Q: The target is phosphopantetheine adenylyltransferase from Carnobacteriaceae: MEKIAIFSGSFDPITNGHLDILKRGLSLFDKIIVVVSTNEQKTYTFSSKERITLVKQVCQSLDNVYVIGHTKGLLIDVAKHYQAIAILRGVRQTADLLYEQTMSCYNQDIETVILLTKPEYSHISSSGVKTFYKLGGDIKAMVPPVVHHALRERLLIETLEMTE

The starting nanobody, numbered sequentially along its chain: EVQLVESGGGLVQPGGSLRLSCAASGYTSSIRTMGWYRQAPGKGREFVAAISRKGRAGYADSVKGRFTISRDNSKNTVYLQMNSLRAEDTAVYYCAAKTKEIGFFAYWGQGTQVTVSS

A: All structures and binding effects here are computed, and none is measured.

Q: What does p.Thr33Asn + p.Ser52His + p.Gly58Asp do to the nanobody?

A: In CDR1, Thr33 hydrogen-bonds to target Glu161. In CDR2, Ser52 rests against target Leu160, while Gly58 grazes target Leu156 and Leu160. The variant ranks worse than the start. None of the new residues keeps a steady contact, and the pose shifts, taking framework Tyr37 and Phe47 off target Glu153 despite new salt bridges elsewhere. Bulk or charge beside the leucines may be unwelcome.

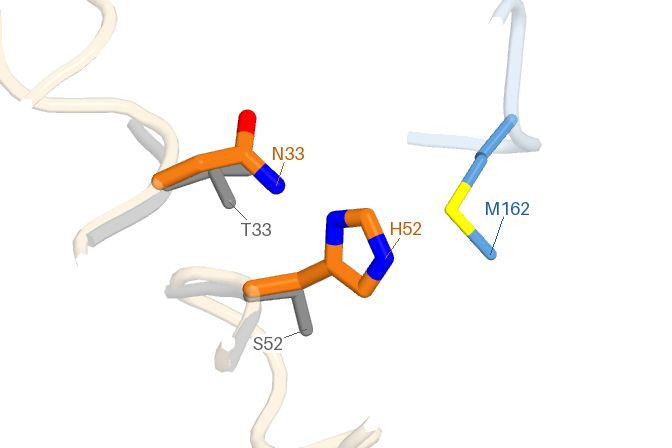
p.Ser52His and p.Thr33Asn near target Met162, with the old binder overlaid on the new pose, old side chains gray, new ones orange and target residues blue. In every panel, a dashed line is a polar contact in that particular model; only those that persist from model to model count as bonds in the text.

Q: How about p.Ala57Thr + p.Lys98Ser + p.Gly103Tyr?

A: Ala57 in CDR2 skims target Leu160. In CDR3, Lys98 forms a salt bridge with target Glu161, and Gly103 brushes target Thr45 and Arg154. Predicted binding is greatly improved, making this the incumbent. The pose shifts, and Tyr103 lies against target Arg154 and Glu158, its backbone hydrogen-bonding to target Glu50 and the Arg154 backbone. Thr57 and Ser98 make only glancing contact. The ring's added surface plausibly outweighs the lost salt bridge, though no edit is isolated.

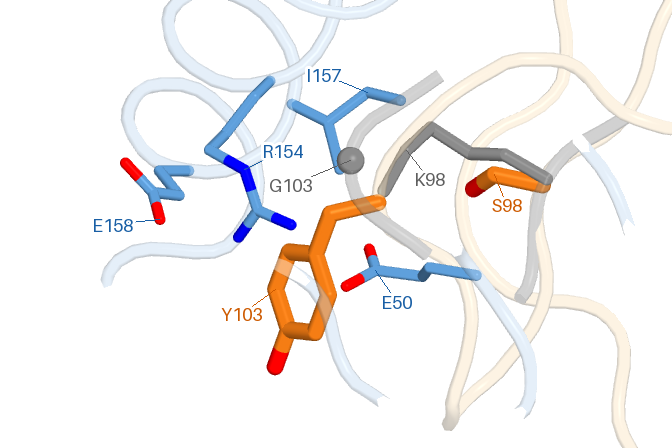
p.Gly103Tyr and p.Lys98Ser with target Glu50, Arg154, Ile157 and Glu158, the old binder overlaid on the new pose.

Q: On that incumbent, what about p.Ala50Ile + p.Tyr103Ile + p.Phe104Ile?

A: Ala50 in CDR2 lightly meets target Leu156 and Leu160. Tyr103 holds the contacts just described, and its neighbor Phe104 nestles among the target's helical Glu50, Thr53, Leu54 and Ala150. The calculation strongly disfavors the variant and finds no reliable pose. Isoleucine is hydrophobic, but its branched shape probably cannot replace these broad rings.

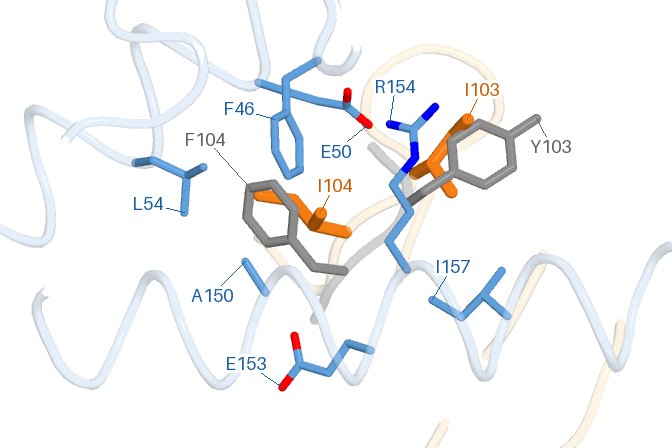
p.Phe104Ile and p.Tyr103Ile with target Glu50, Leu54, Ala150 and Arg154.

Q: And p.Ile51Met + p.Arg56Glu + p.Phe104Ile?

A: In CDR2, Ile51 grazes target Leu160, and Arg56 hydrogen-bonds to the target backbone at Leu160, Glu161 and Met162. Phe104 sits between the target helices. This ranks far worse, with its placement uncertain. Glutamate cannot donate those hydrogen bonds and brings negative charge toward an acidic stretch, although losing the ring could also be responsible.

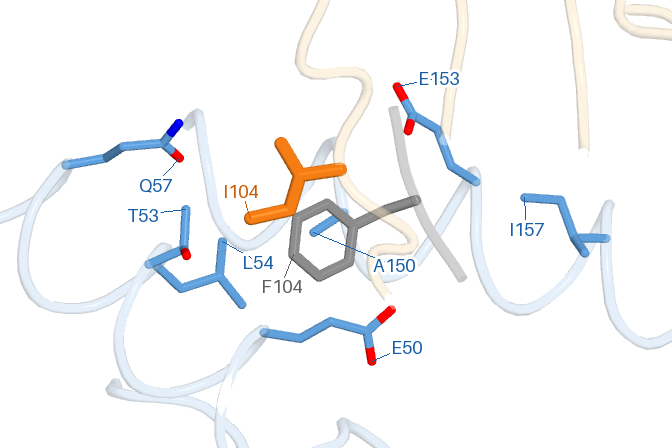
p.Phe104Ile with target Glu50, Thr53, Leu54 and Ala150.

Q: What follows from p.Ala50Phe + p.Ile51Val + p.Phe104Pro?

A: Ala50 and Ile51 lie at the fringe of target Leu160, while Phe104 reaches target Leu54 and Ala150. Predicted binding is sharply reduced, and no dependable pose emerges. Proline removes the aromatic ring and constrains the loop, and phenylalanine may crowd position 50.

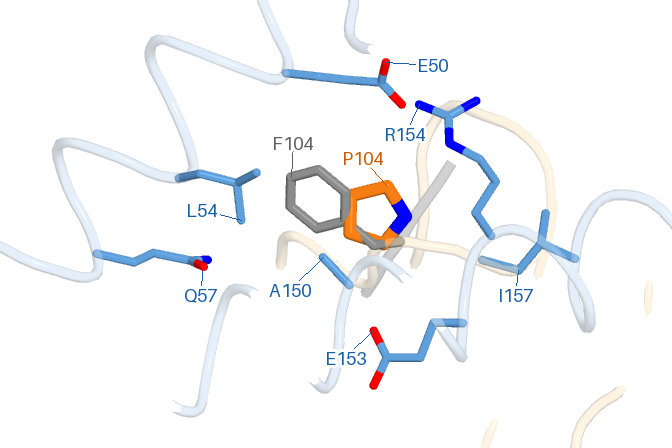
p.Phe104Pro with target Glu50, Leu54 and Ala150, overlaid on the incumbent's pose.

Q: How does p.Ser52Lys + p.Arg56Gln + p.Phe104Ile fare?

A: Ser52 and Arg56 both hydrogen-bond to the backbone of target Leu160, and Phe104 occupies its helical patch. The variant ranks far below the incumbent, without a trustworthy pose. Every variant with Ile104 has dropped steeply, which suggests the ring matters, but both CDR2 bonding partners change here too.

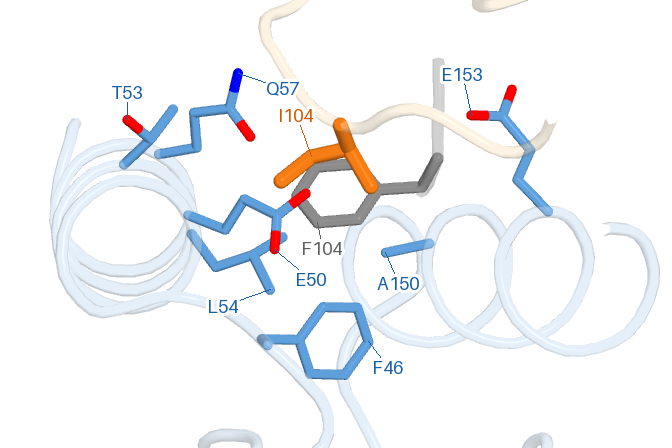
p.Phe104Ile with target Phe46, Glu50, Leu54 and Ala150.

Q: What about p.Arg32Tyr + p.Thr57Trp + p.Phe105His?

A: Arg32 in CDR1 brushes target Glu161, and Thr57 brushes target Leu160. Phe105 in CDR3 leans on target Glu153 and Ile157, its backbone hydrogen-bonding to the glutamate. This is heavily disfavored, and the binding geometry is unresolved. The smaller, more polar histidine may cover that surface poorly, or tryptophan may be too large at 57.

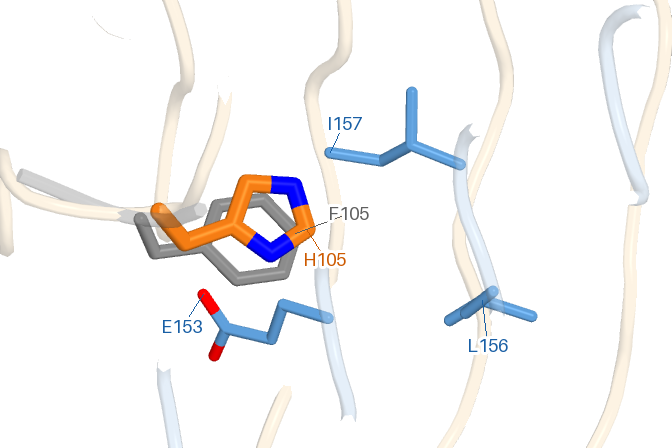
p.Phe105His with target Glu153, Leu156 and Ile157.

Q: And p.Thr33Lys + p.Arg53Lys + p.Phe105Lys?

A: Thr33 touches target Ile157 and hydrogen-bonds to target Glu161, as does the backbone of Arg53 in CDR2. Phe105 also contacts target Ile157. Predicted binding falls a long way, with no convincing pose. Although the target is acidic here, two lysines replace residues touching an isoleucine, where burying charge would likely be costly.

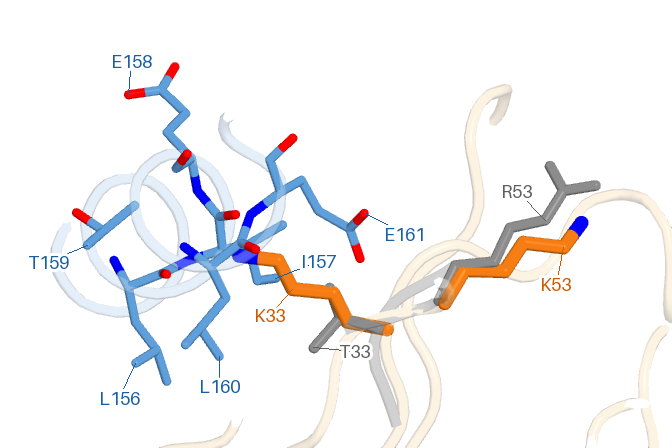
p.Thr33Lys and p.Arg53Lys with target Ile157, Leu160 and Glu161, overlaid on the incumbent's pose.

Q: What does p.Glu101Pro + p.Tyr103Leu + p.Phe104His give?

A: Glu101 in CDR3 forms a salt bridge with target Lys49, Tyr103 lies along target Arg154 and Glu158, and Phe104 meets target Leu54. The calculation ranks it much worse and cannot place it reliably. A charge pair and both original rings go together, so their individual costs are unclear.

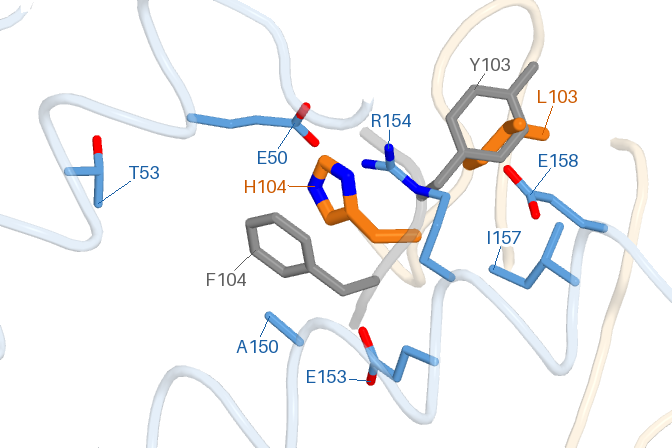
p.Tyr103Leu and p.Phe104His with target Glu50, Ala150, Arg154 and Glu158.

Q: How about p.Arg32Ile + p.Ser52Met + p.Arg56Asn?

A: Arg32 skims target Glu161, while Ser52 and Arg56 bond to the target backbone around Leu160. The variant is strongly disfavored, and its pose is uncertain even with CDR3 intact. Methionine lacks serine's hydroxyl and needs more room, and asparagine lacks arginine's reach, so CDR2 may lose its fit.

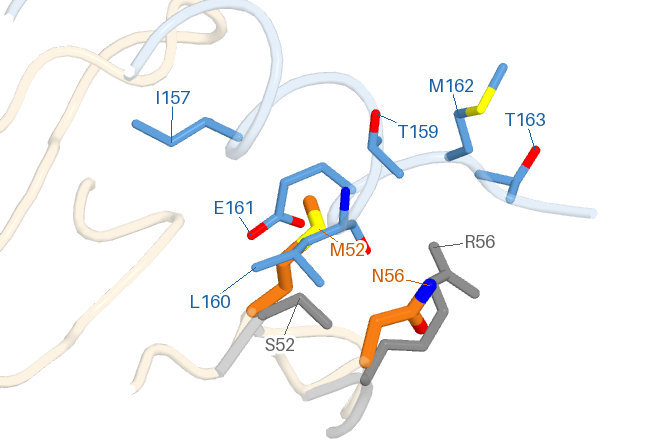
p.Arg56Asn and p.Ser52Met with target Leu160, Glu161 and Met162, overlaid on the incumbent's pose.

Q: What happens with p.Arg56Thr + p.Gly58Ile + p.Phe104Tyr?

A: Arg56 bonds to the target backbone, Gly58 grazes target Leu160, and Phe104 lies between the helices. It ranks worse. Tyr104 stays in that patch and hydrogen-bonds to the backbone of target Glu50, suggesting a similar ring can fit. Ile58 contacts target Leu156 and Leu160, and Thr56 meets target Leu160 and Glu164. However, the bonds from Arg56 and Ser52 to the target backbone disappear, which may outweigh these gains.

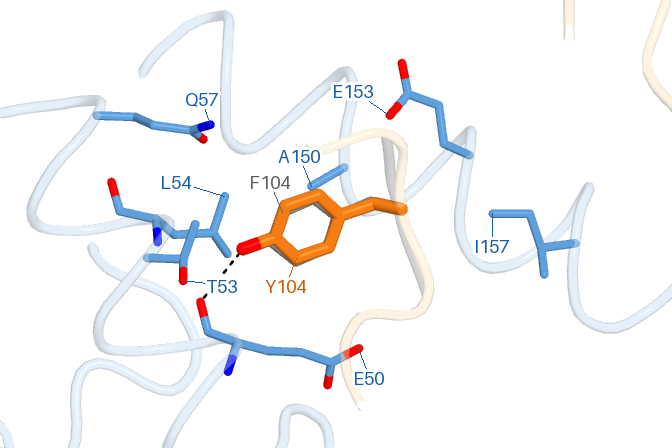
p.Phe104Tyr with target Glu50, Thr53, Leu54 and Ala150.

Q: And p.Ile31Phe + p.Gly58Val + p.Ala106Leu?

A: Ile31 in CDR1 has no lasting contact, Gly58 skims target Leu160, and Ala106 in CDR3 brushes target Thr53 and Gln57. Predicted binding is improved, and this becomes the incumbent. Val58 settles against target Leu160, while Phe31 stays clear and Leu106 remains peripheral. Tyr103 gains target Ile157 and Phe104 gains target Glu153, though Thr33 and Tyr37 lose hydrogen bonds. A modest hydrophobe beside the leucine is a plausible contributor, but the edits are not separated.

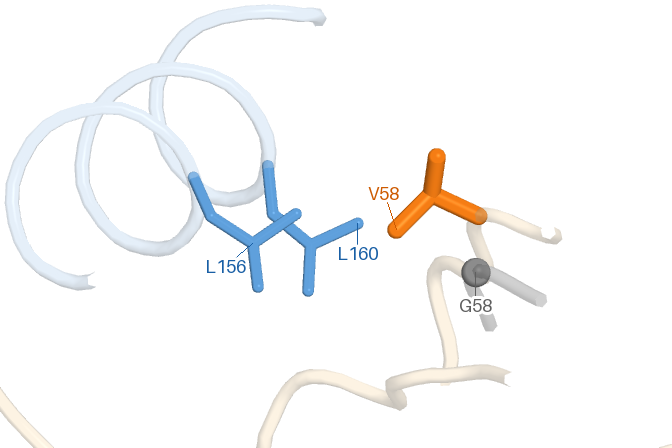
p.Gly58Val with target Leu156 and Leu160.

Q: From there, what does p.Thr28Ala + p.Met34Phe + p.Arg56Lys do?

A: Thr28 and Met34 in CDR1 make no steady contact, and Arg56 now rests on target Glu164. Predicted binding is essentially unchanged, so the incumbent stays. Ala28 and Phe34 remain off the interface, while Lys56 touches target Leu160, Thr163 and Glu164. Another long, positive side chain seems an adequate substitute near this acidic tail.

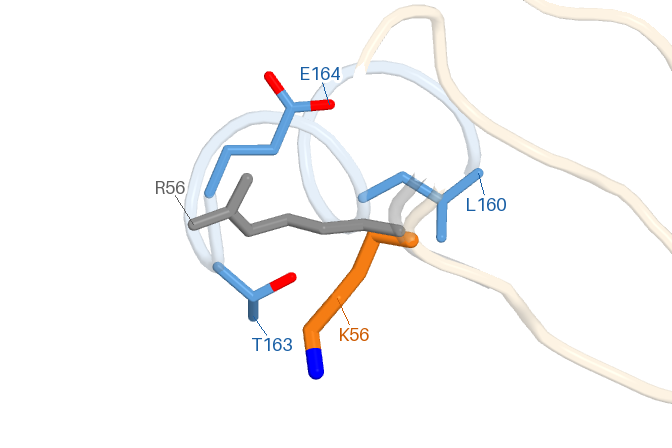
p.Arg56Lys with target Leu160, Thr163 and Glu164.

Q: What about p.Ser52Lys + p.Tyr103Arg + p.Leu106Pro?

A: Ser52 contacts target Leu160, Tyr103 spans target Arg154, Ile157 and Glu158, and Leu106 grazes target Thr53 and Gln57. The variant ranks far worse, with no settled pose. Arginine could be repelled by target Arg154, lysine could crowd position 52, and proline could distort CDR3.

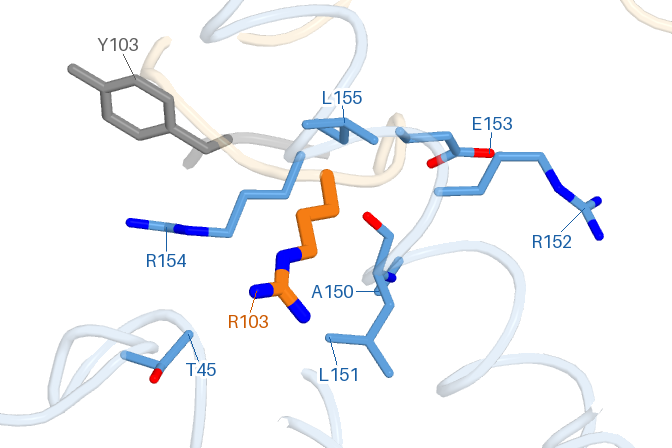
p.Tyr103Arg with target Ala150, Glu153 and Arg154, overlaid on the incumbent's pose.

Q: And p.Ala50Gly + p.Ser52Ile + p.Tyr103Gly?

A: Ala50 and Ser52 border target Leu160, and Tyr103 lies along the helix carrying target Arg154. The calculation disfavors this by a wide margin, leaving the pose in doubt. Glycine gives up the ring's entire surface, probably a major loss, though position 52 also grows.

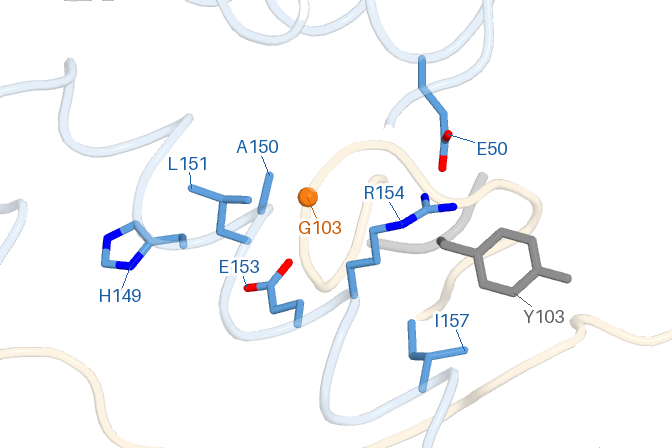
p.Tyr103Gly with target Glu50, Arg154 and Ile157, overlaid on the incumbent's pose.

Q: How does p.Arg56His + p.Val58Phe + p.Phe104Asn compare?

A: Arg56 touches target Glu164 and Val58 target Leu160. Phe104 is now surrounded by target Phe46, Glu50, Thr53, Leu54, Ala150 and Glu153. Predicted binding is greatly reduced, and no credible pose results. Small, polar asparagine likely leaves that patch underfilled, and phenylalanine may be oversized at 58.

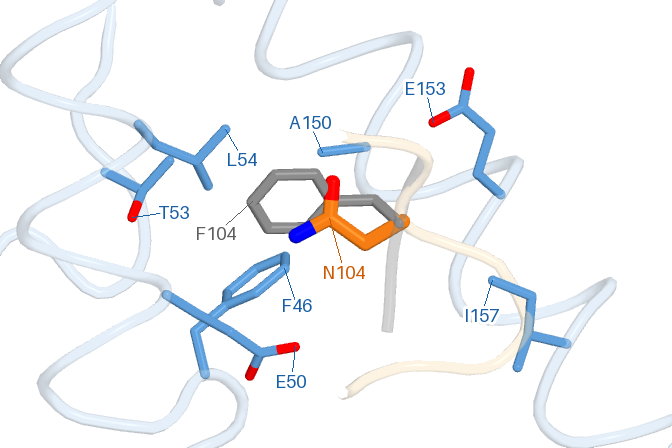
p.Phe104Asn with target Phe46, Leu54 and Ala150, overlaid on the incumbent's pose.

Q: What of p.Ile51Thr + p.Phe104Asn + p.Phe105His?

A: Ile51 skims target Leu160, Phe104 fills its patch, and Phe105 lies against target Glu153 and Leu156. This ranks much worse and cannot be positioned with confidence. Making both phenylalanines polar probably strips away much of CDR3's hydrophobic contact.

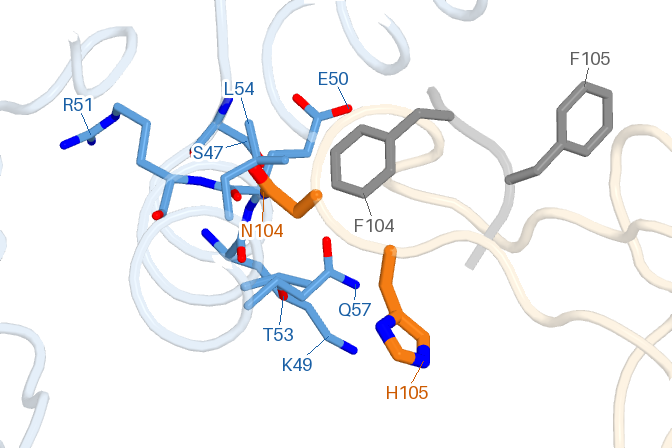
p.Phe104Asn and p.Phe105His with target Glu50, Thr53 and Leu54, overlaid on the incumbent's pose.

Q: And p.Ser52Leu + p.Val58Ile + p.Phe105Met?

A: Ser52 and Val58 both contact target Leu160, and Phe105 meets target Glu153 and Leu156. The variant is strongly disfavored, with no reliable pose. All the replacements are hydrophobic, so shape may be the difficulty: two residues grow beside the same leucine, and a flexible chain replaces a flat ring.

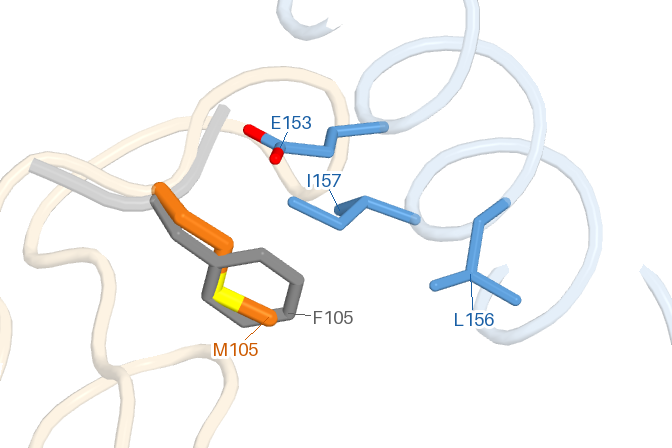
p.Phe105Met with target Glu153, Leu156 and Ile157, overlaid on the incumbent's pose.

Q: Which design is best overall?

A: The one carrying p.Ile31Phe + p.Ala57Thr + p.Gly58Val + p.Lys98Ser + p.Gly103Tyr + p.Ala106Leu. It ranks far better than the start and has a confidently predicted interface.

Its sequence is: EVQLVESGGGLVQPGGSLRLSCAASGYTSSFRTMGWYRQAPGKGREFVAAISRKGRTVYADSVKGRFTISRDNSKNTVYLQMNSLRAEDTAVYYCAASTKEIYFFLYWGQGTQVTVSS

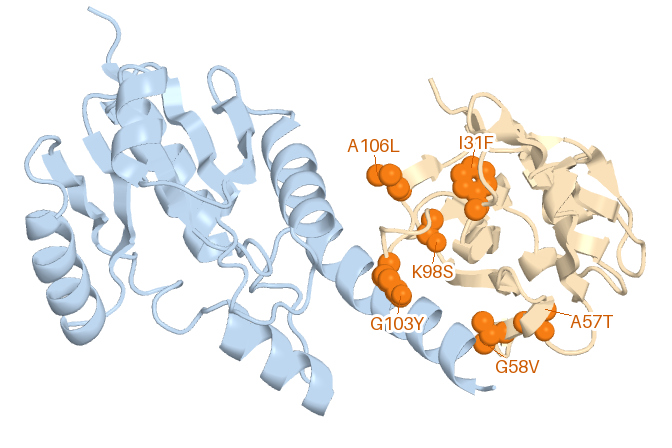
The whole final complex, with the target pale blue, the binder pale orange and side chains differing from the start as orange spheres.

Q: What does this target want from a binder?

A: The predictions favor an aromatic CDR3 set against the target's helices. Tyr103 covers target Arg154, Ile157 and Glu158, Phe104 fills the patch around target Phe46, Leu54 and Ala150, and Phe105 covers target Glu153 and Leu156. Backbone hydrogen bonds from 103 and 105 accompany this packing. At the edges, Glu101 pairs with target Lys49 and Arg32 with target Glu161, while Ile102 meets target Lys49 and Glu50, Thr33 target Ile157, and framework Phe47 target Leu156.

In CDR2, they favor a small serine at 52 and a modest hydrophobe, valine, at 58, both beside target Leu160, with arginine or lysine at 56 near target Glu164.

They argue against replacing the three CDR3 rings, enlarging position 52, or removing the long positive side chain at 56, since every variant doing so ranks worse. Because the edits always come in groups, these preferences remain inferences from recurring patterns.